Mutating an antibody Fv against Bacteroidota acetolactate synthase

The target, acetolactate synthase from Bacteroidota (possibly a single domain): MKTIKQISIFLENQRGKLSDILTALKDENIEIQAASVADTIDYGILRLITSNQVKASELLSAKGHLVIINEVLAIEVESDTAAFANAIDVLTSGGCTINYLYTFHKAGKLVLIIRPSNLEKAEKVALSNGLNLIRGWE

The starting Fv: VH: QVQLVESGPGRVKPSQTLSLTCTVSGDSVMKKGVLWNWIRQPAGKELEWIGRILGRLVLGYNPSLKSRVTISVDRSKNEFSLTLNSVTAADTAVYFCGRTGPGLRLDYWGQGTLVTVSS VL: AIQMTQSPSTLSASVGDRVTITCRASQDIGKTLAWYQQKPGKAPKLLIYDASKLQSGVPTRFSGSGSGTEFTLTISSLQPDDFASYYCQQLLENGTFGRGTKVEIK

Backbone model:
């Protein structure tokens, strides 16, 4: 399967917790490539794509953070709205439900980070329609 | 200290729904930073993680079971539950509930309850 | 998904022996690995977490080592209470268990 690892960190509703996480990553020279923050009733959810997901997960867990790893799709498209919209239309027309997404730019391209409700189905739909699934950006 | 007790029927007929409850004492099922898990083990076989929940937020299910499984919490009874639909003989196992902290290791386990799927 | 290969499946040993059990992960998991002991009819009991950290109340004859893809549980001098099954679990994603190692009396 062509997926990447995402870190999800569950934050108790506290200022300073995000800053502590960012400082820990900075101190270990781990670069953040994409981040998303979502709120739920009970927790904030910080989602990260970093330069070293295994080291980041280990580090943050060792510091007492509640950290999990999820598989997500990374779809590289041209850096414009039409390319973004086309990628989403491909997935939704293929019967995929998107639970969440966020984006970042790399080397003049747009990378869509997508968590679908059915990862295997969404991977097949993306590949069948010529979307560029990437496993990393070196 | 923390104790987990599984309860539910010992036998379930094929194609029916298996429902189990884990009663938690010495800890709140809504406790911050704590995950509640279901795990099962068929006789003489390996441990199989089923899923985990943080408060009311399901954090994942085993992909092989995802279409049939639901985990939920009852805050007022301090319990969390497992529902597994459309059971077959392959679902016969000892079912454990378990607690994890930030490192995701299972530091507390219930004693387990045997569920047999048979006519 | 991360697969765990645990070896040996069965190990015969005598009291006083040094016992070594190995787990290999299909991909780099850093040190996110736990070891459990399970006796027949009982729930597993946590021994080691973060590959090498001893859980409170576990005898010091148990030790863990490894990082990345190769991990080892060692019992320095086997005691009668140590005849049991042992499982590793990777803790990076979804909590996959190894198939177990049964340590039997020789």
């Amino acid at each position: 399967m062509k997926t990447i690892k995402q870190i999800s960190i569950f934050l108790e509703n506290q200022r300073g917790k995000l800053s502590d996480i960012l400082t820990a990553l900075k101190d270990e020279n781990i670069e953040i490539q994409a981040a998303s923050v979502a709120d739920t009733i009970d927790y904030g959810i910080l989602r990260l794509i970093t330069s070293n997901q295994v080291k980041a997960s280990e580090l943050l867990s060792a510091k007492g953070h509640l950290v999990i790893i999820n598989e997500v799709l990374a779809i590289e498209v041209e850096s414009d709205t039409a390319a973004f919209a086309n990628a989403i239309d491909v997935l939704t027309s293929g019967g995929c439900t998107i639970n969440y997404l966020y984006t970042f730019h790399k080397a003049g391209k747009l990378v869509l980070i997508i968590r679908p409700s059915n990862l295997e189905k969404a991977e097949k739909v993306a590949l069948s329609n010529g979307l560029n699934l990437i496993r990393g950006w070196e | 200290q923390v104790q987990l007790v599984e309860s539910g029927p010992g036998r379930v007929k094929p194609s029916q729904t298996l429902s189990l409850t884990c009663t938690v004492s010495g800890d709140s099922v809504m406790k911050k930073g704590v995950l509640w898990n279901w795990i099962r083990q068929p006789a003489g076989k390996e441990l199989e993680w089923i899923g985990r929940i943080l408060g009311r937020l399901v954090l994942g299910y085993n992909p092989s079971l995802k279409s049939r499984v639901t985990i939920s919490v009852d805050r007022s009874k301090n319990e969390f539950s497992l529902t597994l639909n459309s059971v077959t003989a392959a679902d016969t196992a000892v079912y454990f509930c378990g607690r994890t902290g930030p490192g995701l290791r299972l530091d507390y386990w219930g004693q387990g309850t045997l569920v047999t799927v048979s006519s | 998904a991360i697969q765990m290969t645990q070896s040996p499946s069965t190990l015969s040993a005598s009291v006083g022996d040094r016992v070594t059990i190995t787990c290999r992960a299909s991909q780099d998991i850093g040190k996110t690995l736990a070891w459990y002991q399970q006796k027949p009819g009982k729930a597993p009991k946590l021994l080691i977490y973060d590959a090498s950290k001893l859980q409170s109340g576990v005898p010091t004859r148990f030790s863990g080592s490894g990082s990345g893809t190769e991990f080892t549980l060692t019992i320095s001098s086997l005691q009668p209470d140590d005849f049991a099954s042992y499982y590793c679990q990777q803790l990076l994603e979804n909590g996959t268990f190894g198939r177990g190692t049964k340590v039997e009396i020789k």

HC and LC mark the antibody's heavy and light chains, and residues without a prefix are the target's. Numbering runs sequentially along each chain rather than by an antibody scheme. All structures and binding effects here are computed, and none is measured.

The site spans strands, loops and a helical stretch. At the start, HC L35, HC L54, HC L59 and HC L104 cover a hydrophobic patch formed by F10, Y43, L66 and I68. LC L92 and LC E93 meet the strand residues K5 and I69, while LC K31 reaches the helix at E58. Each design is made from the running best, initially this Fv, and compared with it.

1. HC L57R is predicted to be strongly deleterious. The CDR-H2 leucine only grazes F10 and I45, yet with arginine the Fv cannot be placed reliably. A charge at the edge of this hydrophobic patch is probably costly.

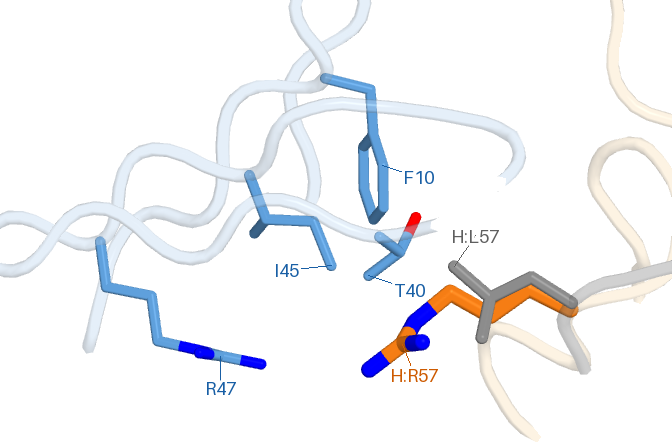
HC L57R near target F10, T40, I45 and R47, with the old side chain gray, the new one orange and target residues blue. Here and below, any dashes link polar atoms that lie close in one sampled model; the text goes by what most predictions agree on, which may be fewer bonds.

2. HC L59Y + HC L104Y gives a far poorer predicted binder. HC L59 in CDR-H2 rests on F10 and I68, and HC L104 in CDR-H3 also meets I68. The variant has no dependable binding mode. Two larger, more polar rings may crowd this spot, but neither can be blamed alone.

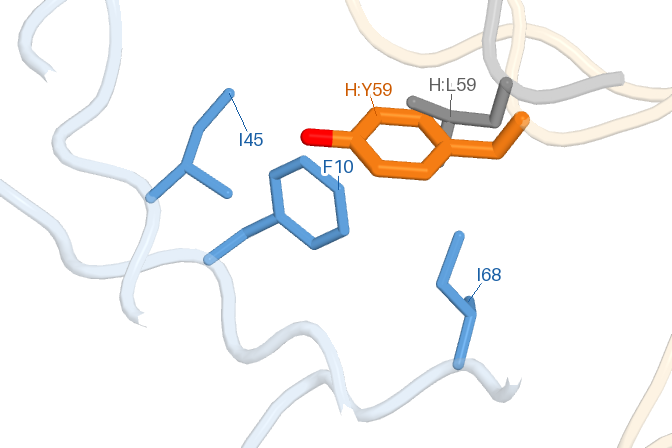
HC L59Y, laid onto the earlier design's pose, with target F10, I45 and I68.

3. HC R56G + LC L92G underperforms in silico. HC R56 gives up a marginal contact with D42, and LC L92 in CDR-L3 loses its packing against K5 and I69. Next door, LC E93 loses its salt bridge to K5 and hydrogen-bonds to N70 instead. Lost packing and looser loops could both contribute.

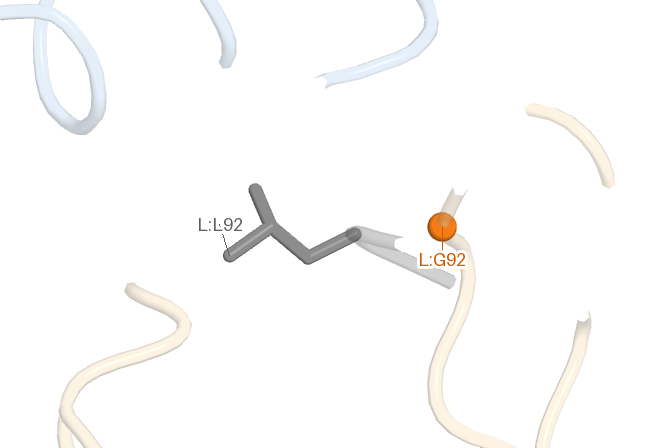
LC L92G, with the old binder laid onto the new pose and no target residue near enough to draw.

4. With HC R52K + LC G30F, predicted affinity decreases sharply. HC R52 lightly brushes I68, as LC G30 in CDR-L1 does V54 and E58. No trustworthy pose emerges for the variant. A phenyl ring may not fit beside the helix, though its effect cannot be separated from the lysine's.

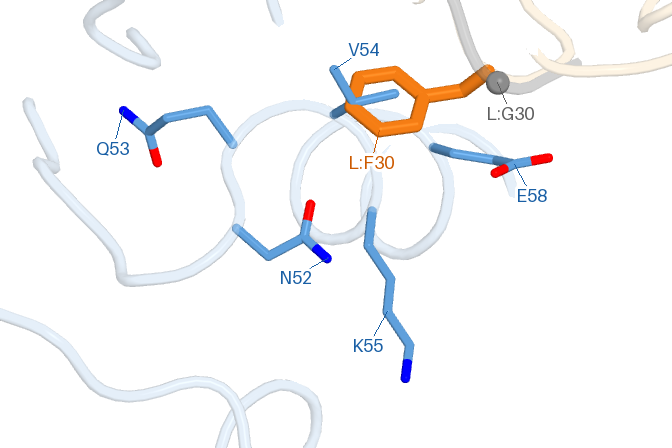
LC G30F, laid onto the earlier design's pose, with target Q53, V54, K55 and E58.

5. HC L54D is predicted to be severely damaging. This CDR-H2 leucine nestles among F10, Y43 and L66, and replacing it leaves the placement of the Fv uncertain. A carboxylate here would presumably have to shed water with no countercharge to compensate.

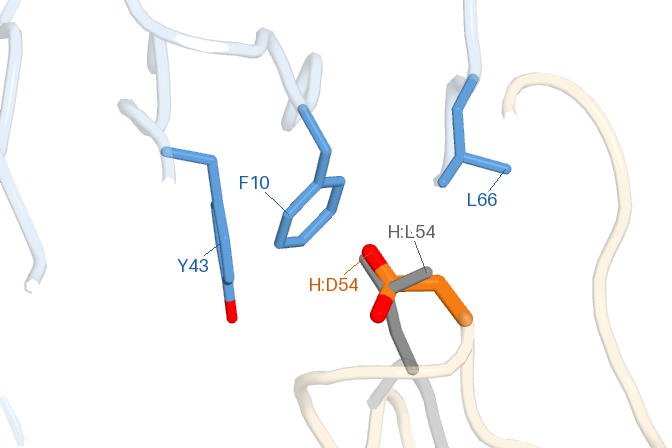
HC L54D with target F10, Y43 and L66.

6. LC G30A underperforms by a wide margin in silico. Where glycine skims V54 and E58, alanine packs against E58, so the contacts do not explain the loss. The loop may need glycine's backbone freedom or small size, which would also fit design 4.

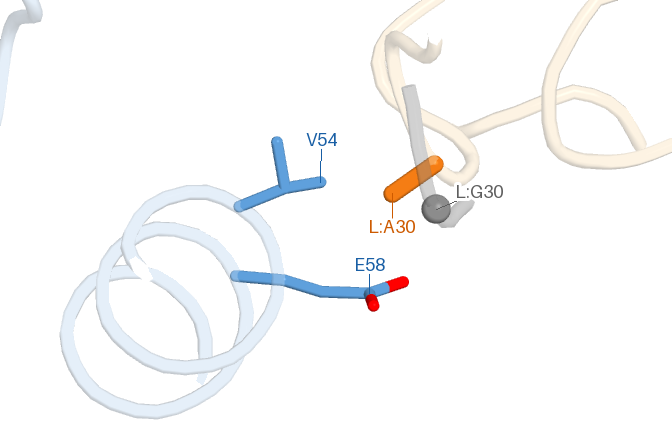
LC G30A with target V54 and E58.

7. LC T32H is predicted to be beneficial and becomes the running best. The CDR-L1 threonine makes no persistent contact. Histidine lies against S57 and E58, hydrogen-bonding to S57 and to the backbone of E58. Its polar ring appears to span a gap to the helix that threonine is too short to cross.

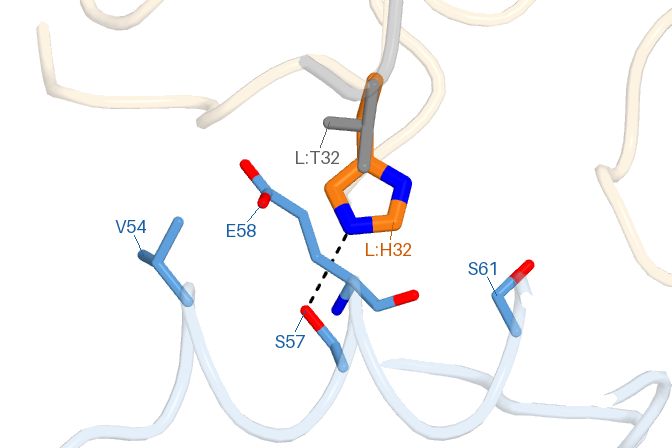
LC T32H with target V54, S57, E58 and S61.

8. LC L92Y yields a better predicted binder and is carried forward with LC T32H. Tyrosine keeps the leucine's contact with I69 and exchanges K5 for V54, against which LC D28 now settles too. The broad ring plausibly helps by covering nonpolar side chains from both strand and helix.

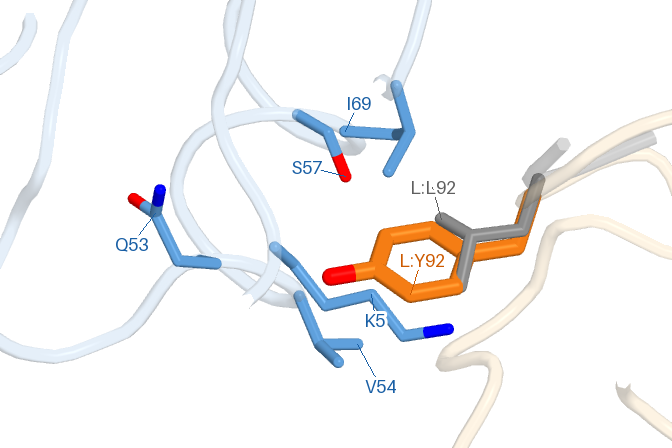
LC L92Y with target K5, Q53, V54, S57 and I69.

9. HC L57M + LC L91T is predicted to be neutral and is not kept. In the running best, HC L57 rests on F10, and methionine retains this while adding I45. LC 91 makes no lasting target contact with either side chain, and LC E93 stops packing against E71. HC 57 seems to accept another hydrophobic residue, though opposing effects could cancel.

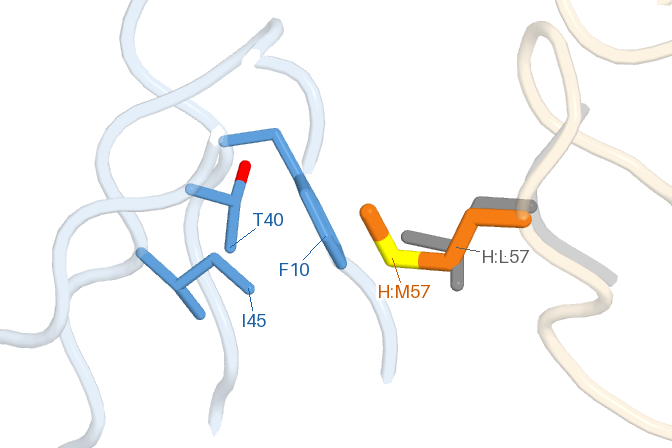
HC L57M with target F10, T40 and I45.

10. HC L59A leaves predicted affinity about the same, so leucine stays. Alanine loses F10 and scarcely reaches I68, while the backbone of HC G103 gains a hydrogen bond to S61. Either that bond offsets the lost packing, or this leucine contributes less than its contacts suggest.

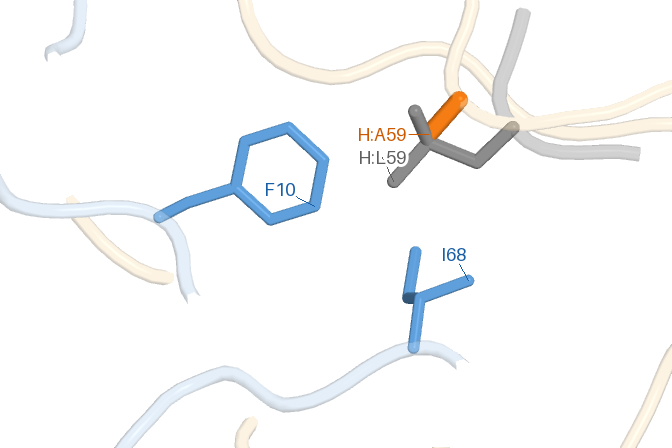
HC L59A with target F10 and I68.

11. HC L54M makes a poorer predicted binder. Methionine touches the same F10, Y43 and L66, so the contacts offer no explanation. Taken with design 5, the result suggests that this spot prefers leucine's branched shape as well as its hydrophobicity.

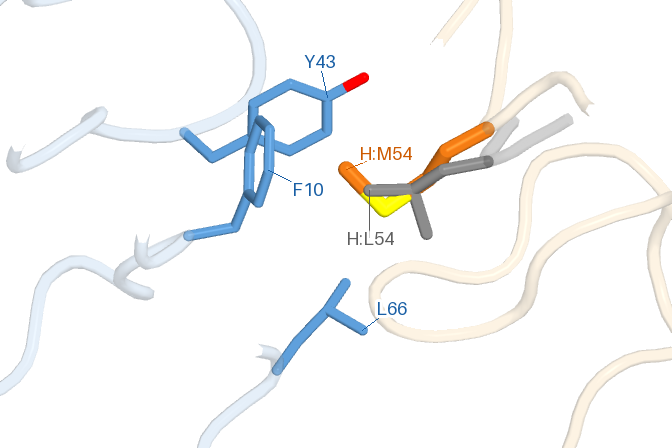
HC L54M with target F10, Y43 and L66.

12. HC G55N is predicted to be tolerated, without a gain, and is not retained. The CDR-H2 glycine has no stable contact, whereas asparagine leans on Y43. Packing a polar amide there may return little more than it costs.

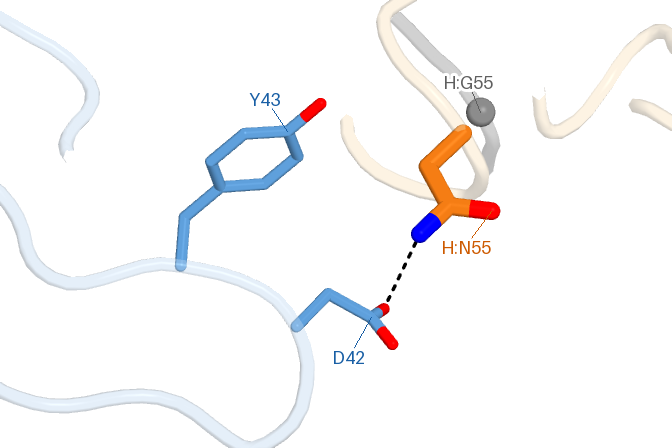
HC G55N with target D42 and Y43.

13. For HC P102V + LC Y92W, predicted affinity decreases. In CDR-H3, valine keeps the proline's contact with G64 and adds H65, but the backbone hydrogen bond to S61 goes. Tryptophan keeps V54 and I69 and adds Q53 and S57. The lost bond, a less rigid loop or an oversized ring could each outweigh the extra packing.

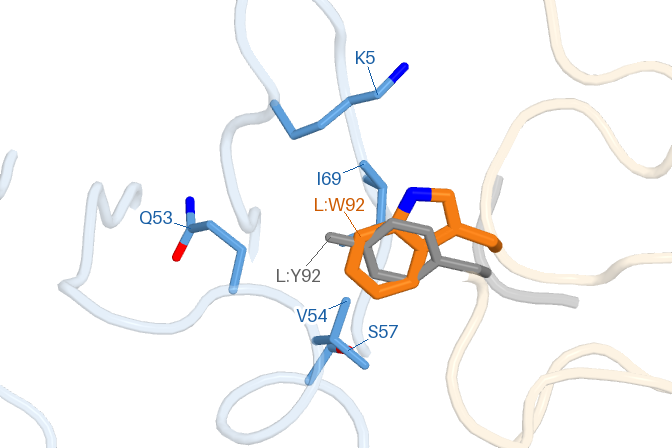
LC Y92W with target K5, Q53, V54, S57 and I69.

14. HC L57I + HC T100S is predicted to be advantageous, and both mutations join the running best. Isoleucine lies against Y43 where leucine met F10, and LC Y92 picks up K5. HC 100 in CDR-H3 has no sustained target contact before or after. The β-branched isoleucine may fit the patch's edge better, or serine may act indirectly through its loop; this design cannot distinguish the two.

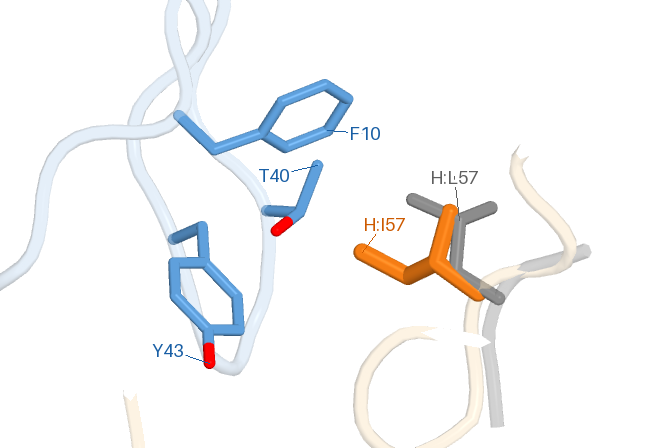
HC L57I with target F10, T40 and Y43.

15. HC G103L + LC D28E roughly matches the running best in silico and is not adopted. Leucine firms up a glancing contact with S61, while glutamate keeps little of the aspartate's contact with V54. HC P102 no longer packs against G64, nor LC K31 against E58, and LC H32 loses its bond to the E58 backbone. Gains and losses may balance.

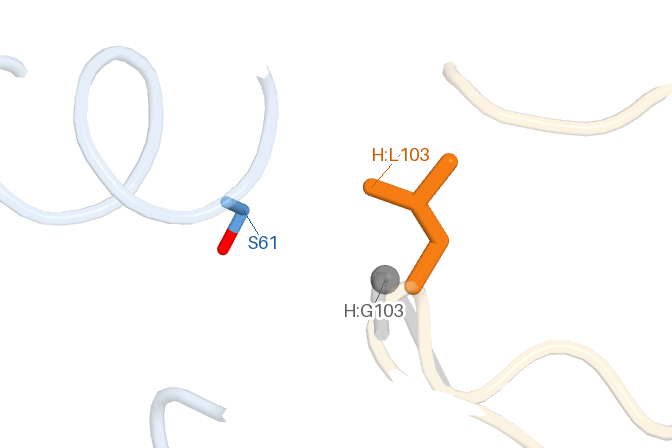
HC G103L with target S61.

The overall best is design 14, which carries HC L57I + HC T100S + LC T32H + LC L92Y. It is a far better predicted binder than the starting Fv, and its interface is modelled with confidence.

Its sequence: VH: QVQLVESGPGRVKPSQTLSLTCTVSGDSVMKKGVLWNWIRQPAGKELEWIGRILGRIVLGYNPSLKSRVTISVDRSKNEFSLTLNSVTAADTAVYFCGRSGPGLRLDYWGQGTLVTVSS VL: AIQMTQSPSTLSASVGDRVTITCRASQDIGKHLAWYQQKPGKAPKLLIYDASKLQSGVPTRFSGSGSGTEFTLTISSLQPDDFASYYCQQLYENGTFGRGTKVEIK

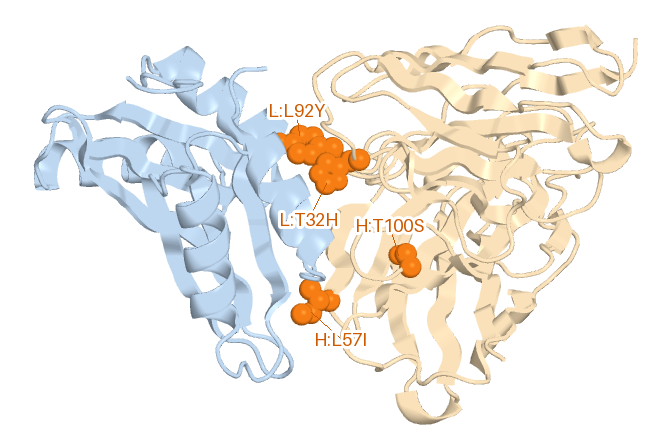
The final complex, with the target pale blue, the binder pale orange and side chains that differ from the start as orange spheres.

On the patch formed by F10, Y43, L66 and I68, the predictions favor medium-sized aliphatic side chains. Leucine at HC 54 is the clearest case, preferred over both aspartate and methionine. HC 57 suits a hydrophobic residue, isoleucine in the best design, while HC 59 tolerates alanine. HC L35 and HC L104 complete the cover, though neither is tested alone.

Toward the helix, the predictions favor histidine at LC 32 to hydrogen-bond with S57 and E58, tyrosine at LC 92 across V54 and I69, and glycine at LC 30. The best design also keeps LC Q27 and LC E93 as polar partners for K5. The changes to avoid, on these predictions, are aspartate at HC 54, arginine at HC 57, paired tyrosines over I68 and a larger residue at LC 30. Added contacts alone are no reliable guide to higher predicted affinity.